How can a small protein cover a surface of β-strands where nonpolar side chains lie among carboxylates, which are costly to remove from water? That is the problem posed by this site on a DUF2283 domain-containing protein from Actinomycetes. All structures here are modelled, and every verdict on binding is a prediction drawn from them, not a measurement.

The target, possibly one domain of the full protein: MTPIRVRYDADADAAYFCFADVIHPGEAVLTVPVGGVSIDGIVNLDVDAQGRLLGLEVLNARRLLRPEILPSE

The starting minibinder, 86 residues long and the first lead: MRIRWEVEPLQPLSEEQREKYERYREFLERFIRENADELRAPNLLIRSIDDEDGNRIVYTPIGGRINITVIDREGEVFQFVATLED

Backbone model:
């Protein structure tokens, strides 16, 4: 089982969940935003040409994520 | 280097918000050109900066695409996606 890498920037309060080991130029072709109505934050889905998720970007991460999810620096 | 912007905002904007969106995009274009080497790097790295007007700019390069969020001084959120092309 490959662990999912999580990167976090405390100044931005933003996290990125990487589902791929590396994202090559041109692989991400679509970004789908989710949020605004039901949640106090934004989740951006980065999608490849086959419709698979490459990663998730979470803004307002301390509001949207349980604290144990975020890397401890 | 060419910068290709996604044509539409990721969410509907009012006329007033559209004017701010275009102003922020113009600033972002200059910012990207001035920081192109960093923004083209293969490492995924979330960064934030504050500009002179008090806007916070959060940007995440993703393999030649850059997810950019501007949180302006009034608390409004504007999202952009830019693709850097040779």
């Amino acid at each position: 089982m490959t662990p999912i890498r999580v990167r976090y920037d405390a100044d931005a309060d933003a996290a990125y969940f990487c589902f791929a080991d590396v994202i090559h130029p041109g692989e991400a072709v679509l970004t789908v935003p989710v949020g605004g109505v039901s949640i106090d934050g934004i989740v951006n889905l980065d999608v490849d040409a086959q419709g698979r998720l490459l990663g998730l970007e979470v803004l307002n991460a301390r509001r949207l994520l349980r604290p144990e999810i975020l890397p401890s620096e | 280097m060419r910068i290709r912007w996604e044509v539409e905002p990721l969410q509907p904007l009012s006329e007033e918000q559209r004017e701010k969106y275009e102003r922020y995009r113009e600033f972002l274009e200059r910012f990207i050109r001035e920081n192109a080497d960093e923004l083209r790097a293969p490492n995924l790295l979330i960064r934030s900066i504050d500009d002179e007007d008090g806007n916070r700019i959060v940007y995440t390069p993703i393999g030649g695409r850059i997810n950019i969020t501007v949180i302006d001084r009034e608390g409004e959120v504007f999202q952009f996606v830019a693709t850097l092309e040779d």

Mutations are always in the binder, and each design is built on the current lead and compared with it.

Design 1, R65->V/N67->S, ranks lower than the start. On strand 4, R65 lies against target A28, V29 and L30 and hydrogen-bonds to T31, while binder N67 hydrogen-bonds to target D46 and E57. The mutant has no reliably placed complex. The shorter side chains probably cannot reach these partners, though their effects cannot be separated.

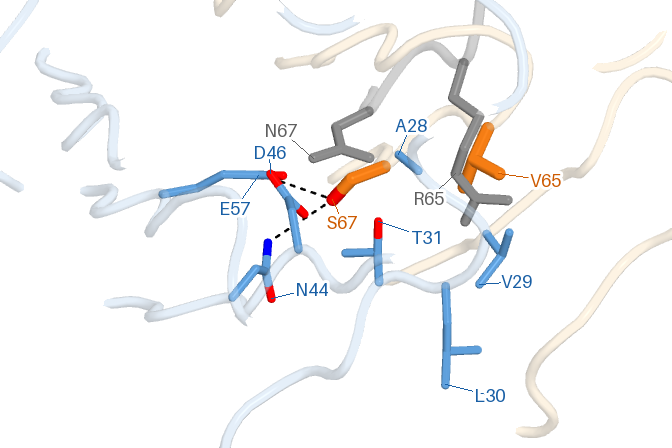
R65->V/N67->S near target A28 to T31, D46 and E57, with old side chains gray, new ones orange and target residues blue. Throughout, dashed lines are the polar contacts of just the one model drawn; only those that persist from model to model count as bonds in the text.

Design 2, L10->V/R56->E/V58->E, scores far below the start. Loop residue L10 only grazes target P33; on strand 3, R56 hydrogen-bonds to the backbone of target D11 and V58 rests on target A12. The mutant's position on the target is uncertain. Two new carboxylates facing an acidic region may be repelled, but neither is tested alone.

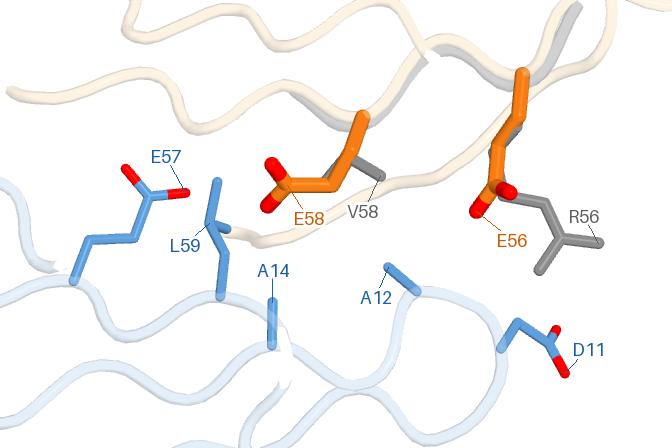
V58->E/R56->E with target D11, A12, A14, E57 and L59.

Design 3 carries R65->Y alone and is predicted to weaken binding. No dependable binding mode emerges, so the tyrosine's contacts are unknown. A rigid, neutral ring may be a poor substitute for flexible, cationic arginine along target A28 to T31. The start remains the current lead.

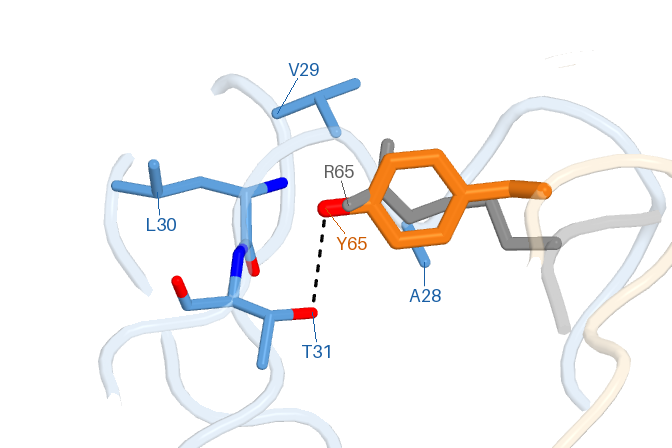
R65->Y beside target A28, V29, L30 and T31.

Design 4, E8->L/R56->K/Q79->E, outperforms the start in silico and becomes the current lead. Loop residue E8 has no stable partner, whereas L8 meets target P33. K56 preserves the bond to the target's D11 backbone. On strand 5, E79 keeps glutamine's hydrogen bond to target N44 but leaves I42, which binder V77 now touches, and binder V58 gains target L59. The added nonpolar contact plausibly helps, although no single mutation can take the credit.

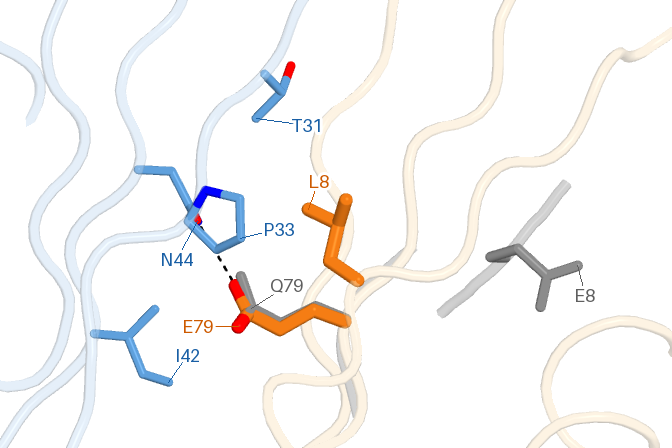
Q79->E/E8->L with target T31, P33, I42 and N44.

Design 5, V58->S/E79->Y, ranks far lower than the current lead. In the lead, V58 sits against target A12 and L59, and E79 bonds to target N44; the mutant cannot be placed with confidence. Serine may give up useful nonpolar packing, tyrosine may crowd its neighbours, or both.

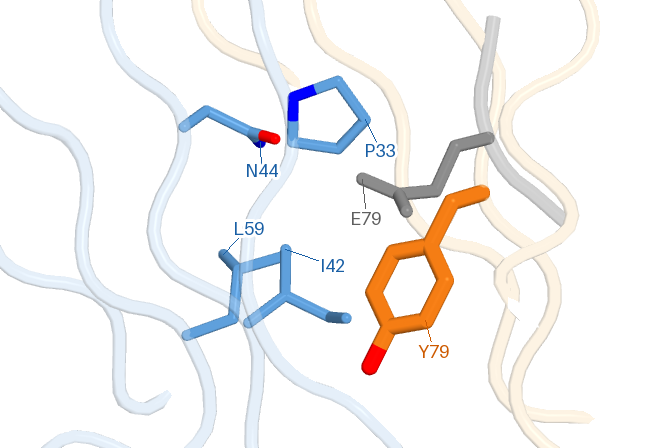
E79->Y among target P33, I42, N44 and L59.

Design 6, V77->P/E79->V, is predicted to strengthen binding, and both strand 5 mutations carry forward. P77 retains the contact with target I42. V79 loses the hydrogen bond and only brushes target P33, I42 and N44. Elsewhere, binder L10 gains target I42 and binder L44 gains target C18. The bond appears dispensable, and removing a charge beside this nonpolar patch may help, as may proline's rigidity.

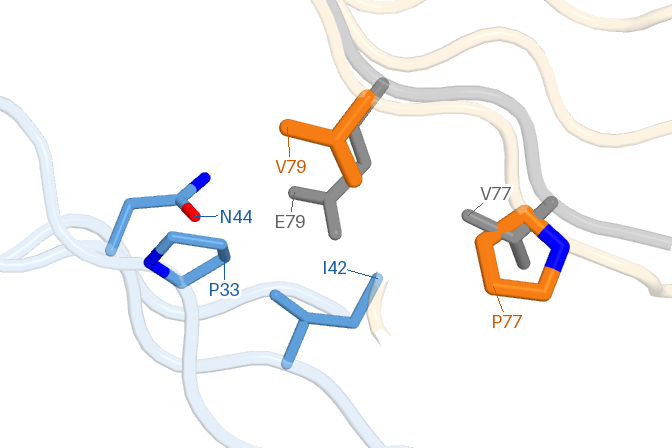
E79->V/V77->P with target P33, I42 and N44.

Design 7, L10->A/L44->M/R65->I, underperforms heavily in silico. It alters three contact regions at once: L10 on target P33, G35 and I42, loop residue L44 on target Y16, C18 and I23, and R65 along target A28 to T31. With no trustworthy model of the new complex, the loss cannot be traced to any one of them.

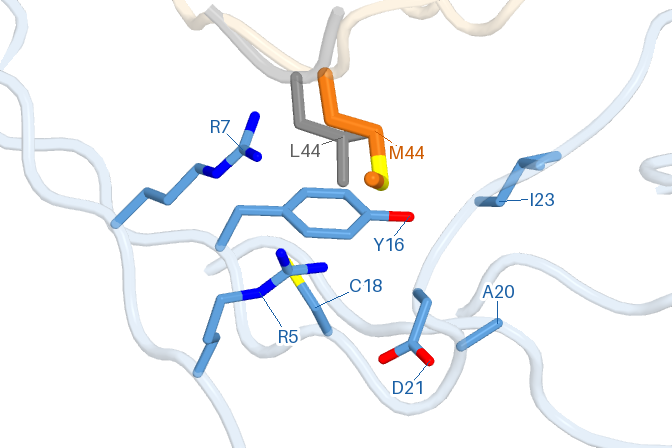
L44->M near target R7, Y16, C18 and I23.

Design 8, Q11->L/L44->F/V81->Q, scores below the current lead. Loop position 11 loses its faint contact with target V37. F44 keeps leucine's partners and adds a backbone hydrogen bond to target R7, while position 81 on strand 5 trades packing against target T31 for a hydrogen bond to it. The new bonds may not repay the lost packing or the cost of fitting a ring.

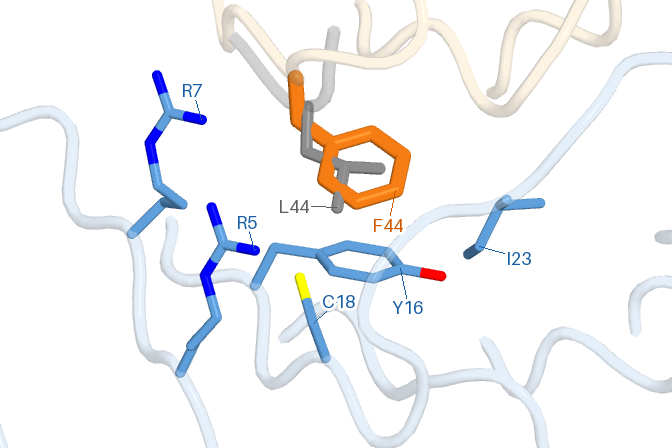
L44->F with target R5, R7, Y16, C18 and I23.

Design 9 makes R65->Y on the current lead and ranks lower. This time contacts can be read: tyrosine covers target A28 to L30 as arginine does, and hydrogen-bonds to T31 and to the L30 and T31 backbone. However, binder N67 loses its bond to target E57, and binder I62 shifts from target Y16 to D46. Disturbed neighbours or the missing positive charge could outweigh the extra bonds.

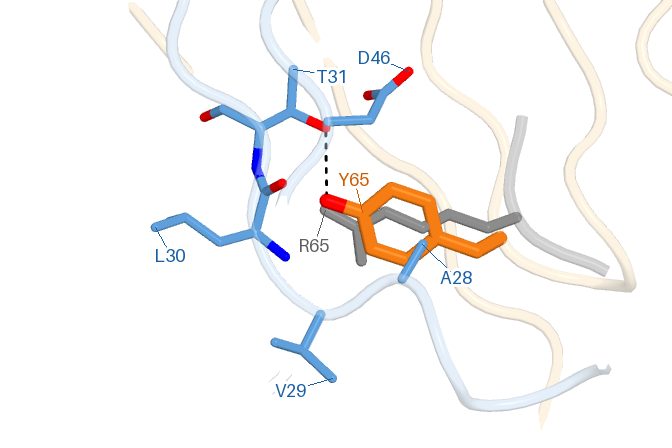
R65->Y with target A28 to T31 and D46.

Design 10, L8->E/N67->H, is predicted to weaken binding sharply. E8 abandons leucine's contacts with target T31 and P33, and binder L10 loses target G35. H67 keeps the bonds to target D46 and E57 and adds packing against T31 and E57. Loosening of the binder loop is the more visible explanation, but a cost from histidine's bulk cannot be excluded.

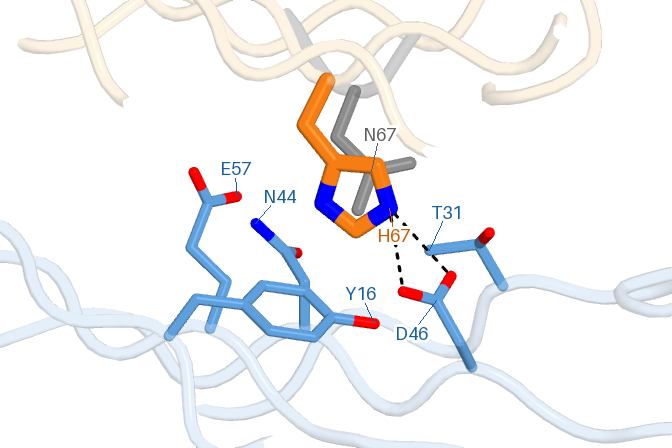
N67->H amid target Y16, T31, N44, D46 and E57.

Design 11, E22->R, scores about level with the current lead, which stays in place. Neither side chain at this helix 1 position makes lasting contact with the target, which probably explains why even a charge reversal matters so little.

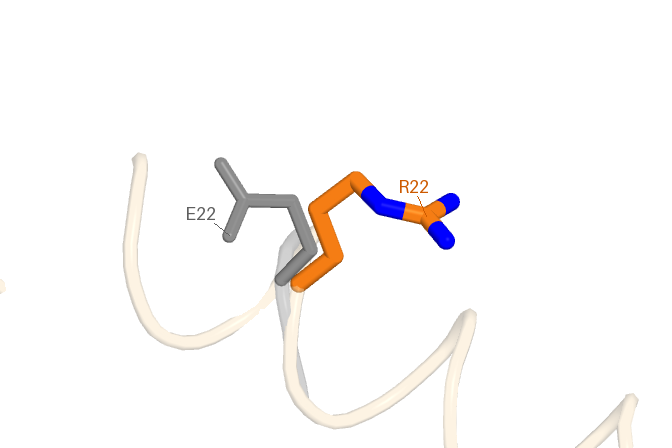
E22->R, with no target residue near enough to draw.

With R65->L, design 12 falls far below the current lead. Leucine keeps only target A28, giving up V29, L30 and the hydrogen bond to T31. A new bond from binder N67 to target T31 does not compensate. This single mutation suggests that position 65 needs reach and a polar end as well as nonpolar surface.

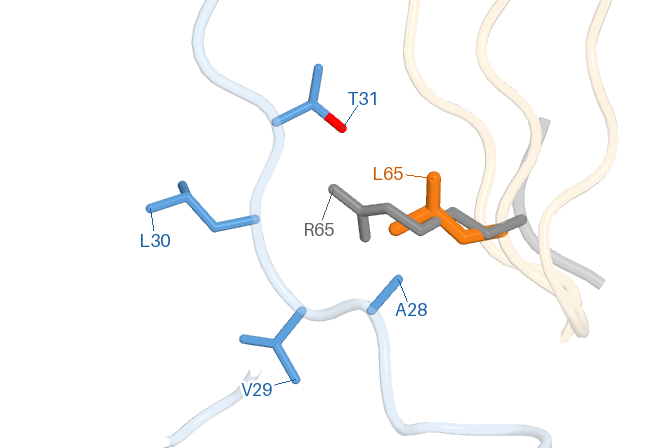
R65->L beside target A28, V29, L30 and T31.

Design 13, L44->Y, underperforms the current lead in silico. Tyrosine touches the same target residues as leucine: Y16, C18 and I23. Farther off, binder V81 loses target T31, while binder N67 and T69 gain hydrogen bonds to target T31 and N44, respectively. The ring may shift how the binder sits, but the contacts do not clearly explain the decline.

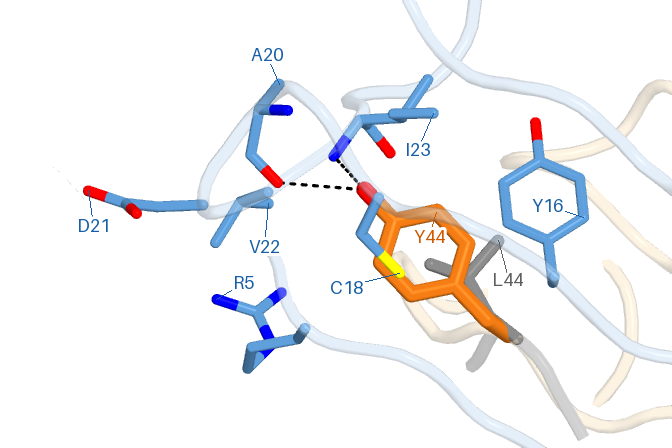
L44->Y near target R5, Y16, C18 and I23.

Design 14, L8->I/L44->G/I62->M, ranks lower than the current lead. I8 still meets target T31 and P33, and M62 on strand 3 keeps target I23 while exchanging Y16 for D46. G44, lacking a side chain, loses all of leucine's contacts. That vacancy is a likely cause, although it is not isolated here.

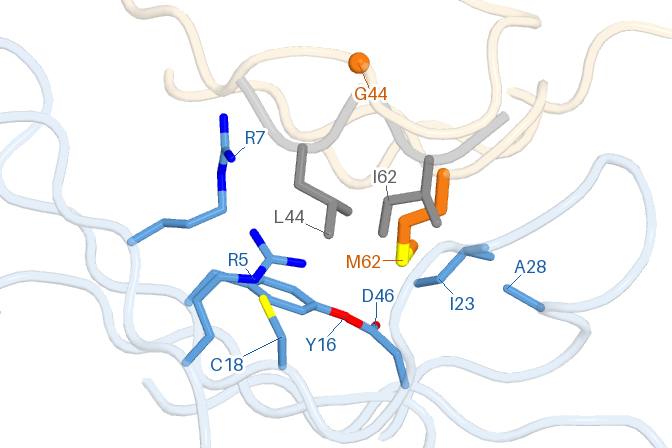
I62->M/L44->G with target Y16, C18, I23 and D46.

For design 15, I46->N/R65->Y, binding is predicted to weaken greatly. Loop residue I46 lies against target D9, A14 and A15; asparagine keeps only A14, adding a bond to its backbone. Y65 behaves as in design 9, and binder N67 again loses target E57. Because tyrosine alone costs less on the same lead, I46->N appears to add its own penalty, probably through lost nonpolar packing.

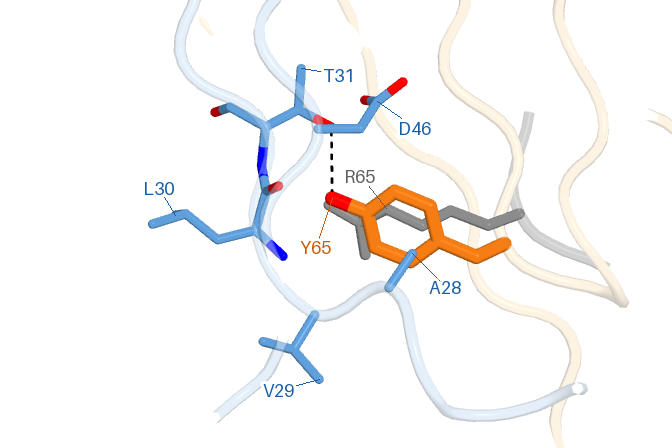
R65->Y alongside target A28 to T31 and D46.

Design 16, I62->R, scores above the current lead and replaces it. Arginine keeps target I23 but releases Y16. Binder I46 gains target R7 and binder K56 gains a bond to the target's A12 backbone, while binder L44 loses target C18. A positive charge may suit the acidic surface around target D46, but no salt bridge is seen, so this remains an inference.

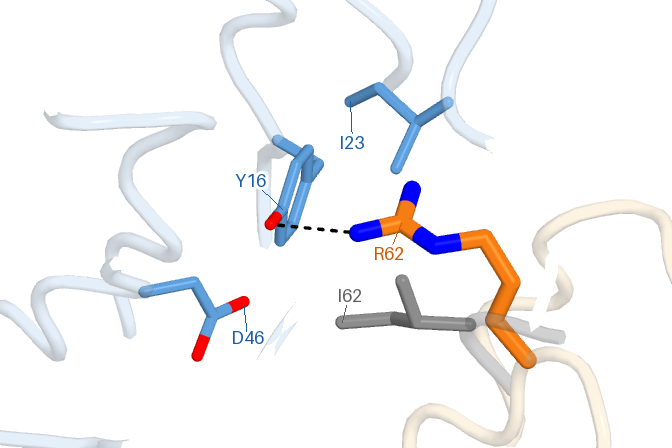
I62->R with target Y16, I23 and D46.

Design 16 is the best overall. It carries E8->L/R56->K/I62->R/V77->P/Q79->V, ranks far higher than the start and has a confidently predicted interface.

Its sequence: MRIRWEVLPLQPLSEEQREKYERYREFLERFIRENADELRAPNLLIRSIDDEDGNKIVYTPRGGRINITVIDREGEPFVFVATLED

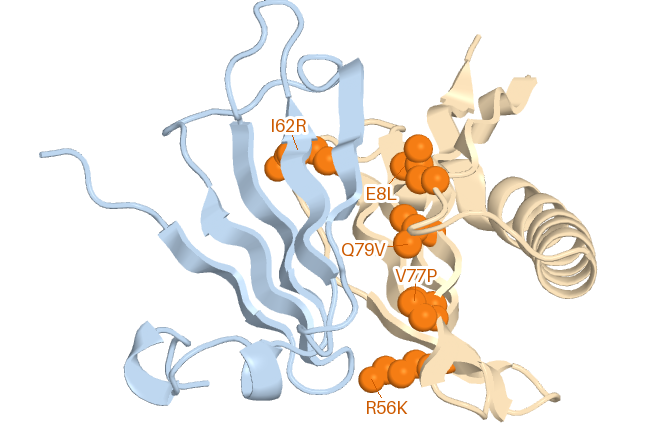
The final complex, with the target pale blue, the binder pale orange and side chains that differ from the start as orange spheres.

The predictions favor a binder with a polar centre and nonpolar contacts on either side. At the centre, binder R65 spans target A28 to T31 and outperforms both tyrosine and leucine. Binder N67 bonds to target D46 and E57, and binder T60 also bonds to E57, though neither binder residue is tested alone. Arginine is preferred to isoleucine at position 62, and K56 bonds to the target backbone at D11 and A12.

On one side, binder L8, L10, P77 and V81 cover the target patch formed by T31, P33 to G35 and I42, with a small valine accepted at binder position 79. On the other, aliphatic side chains are favored: L44 against target Y16, I46 along target R7 to D9, and V58 against target A12 and L59.

The predictions argue against shortening R65, placing tyrosine at 44 or 65, or swapping I46 for asparagine. Less certainly, since the evidence comes from combined mutations, they disfavor carboxylates at 8, 56 and 58, and glycine at 44. Extra hydrogen bonds are a poor guide on this surface, as several designs gain them while losing other contacts and still rank lower.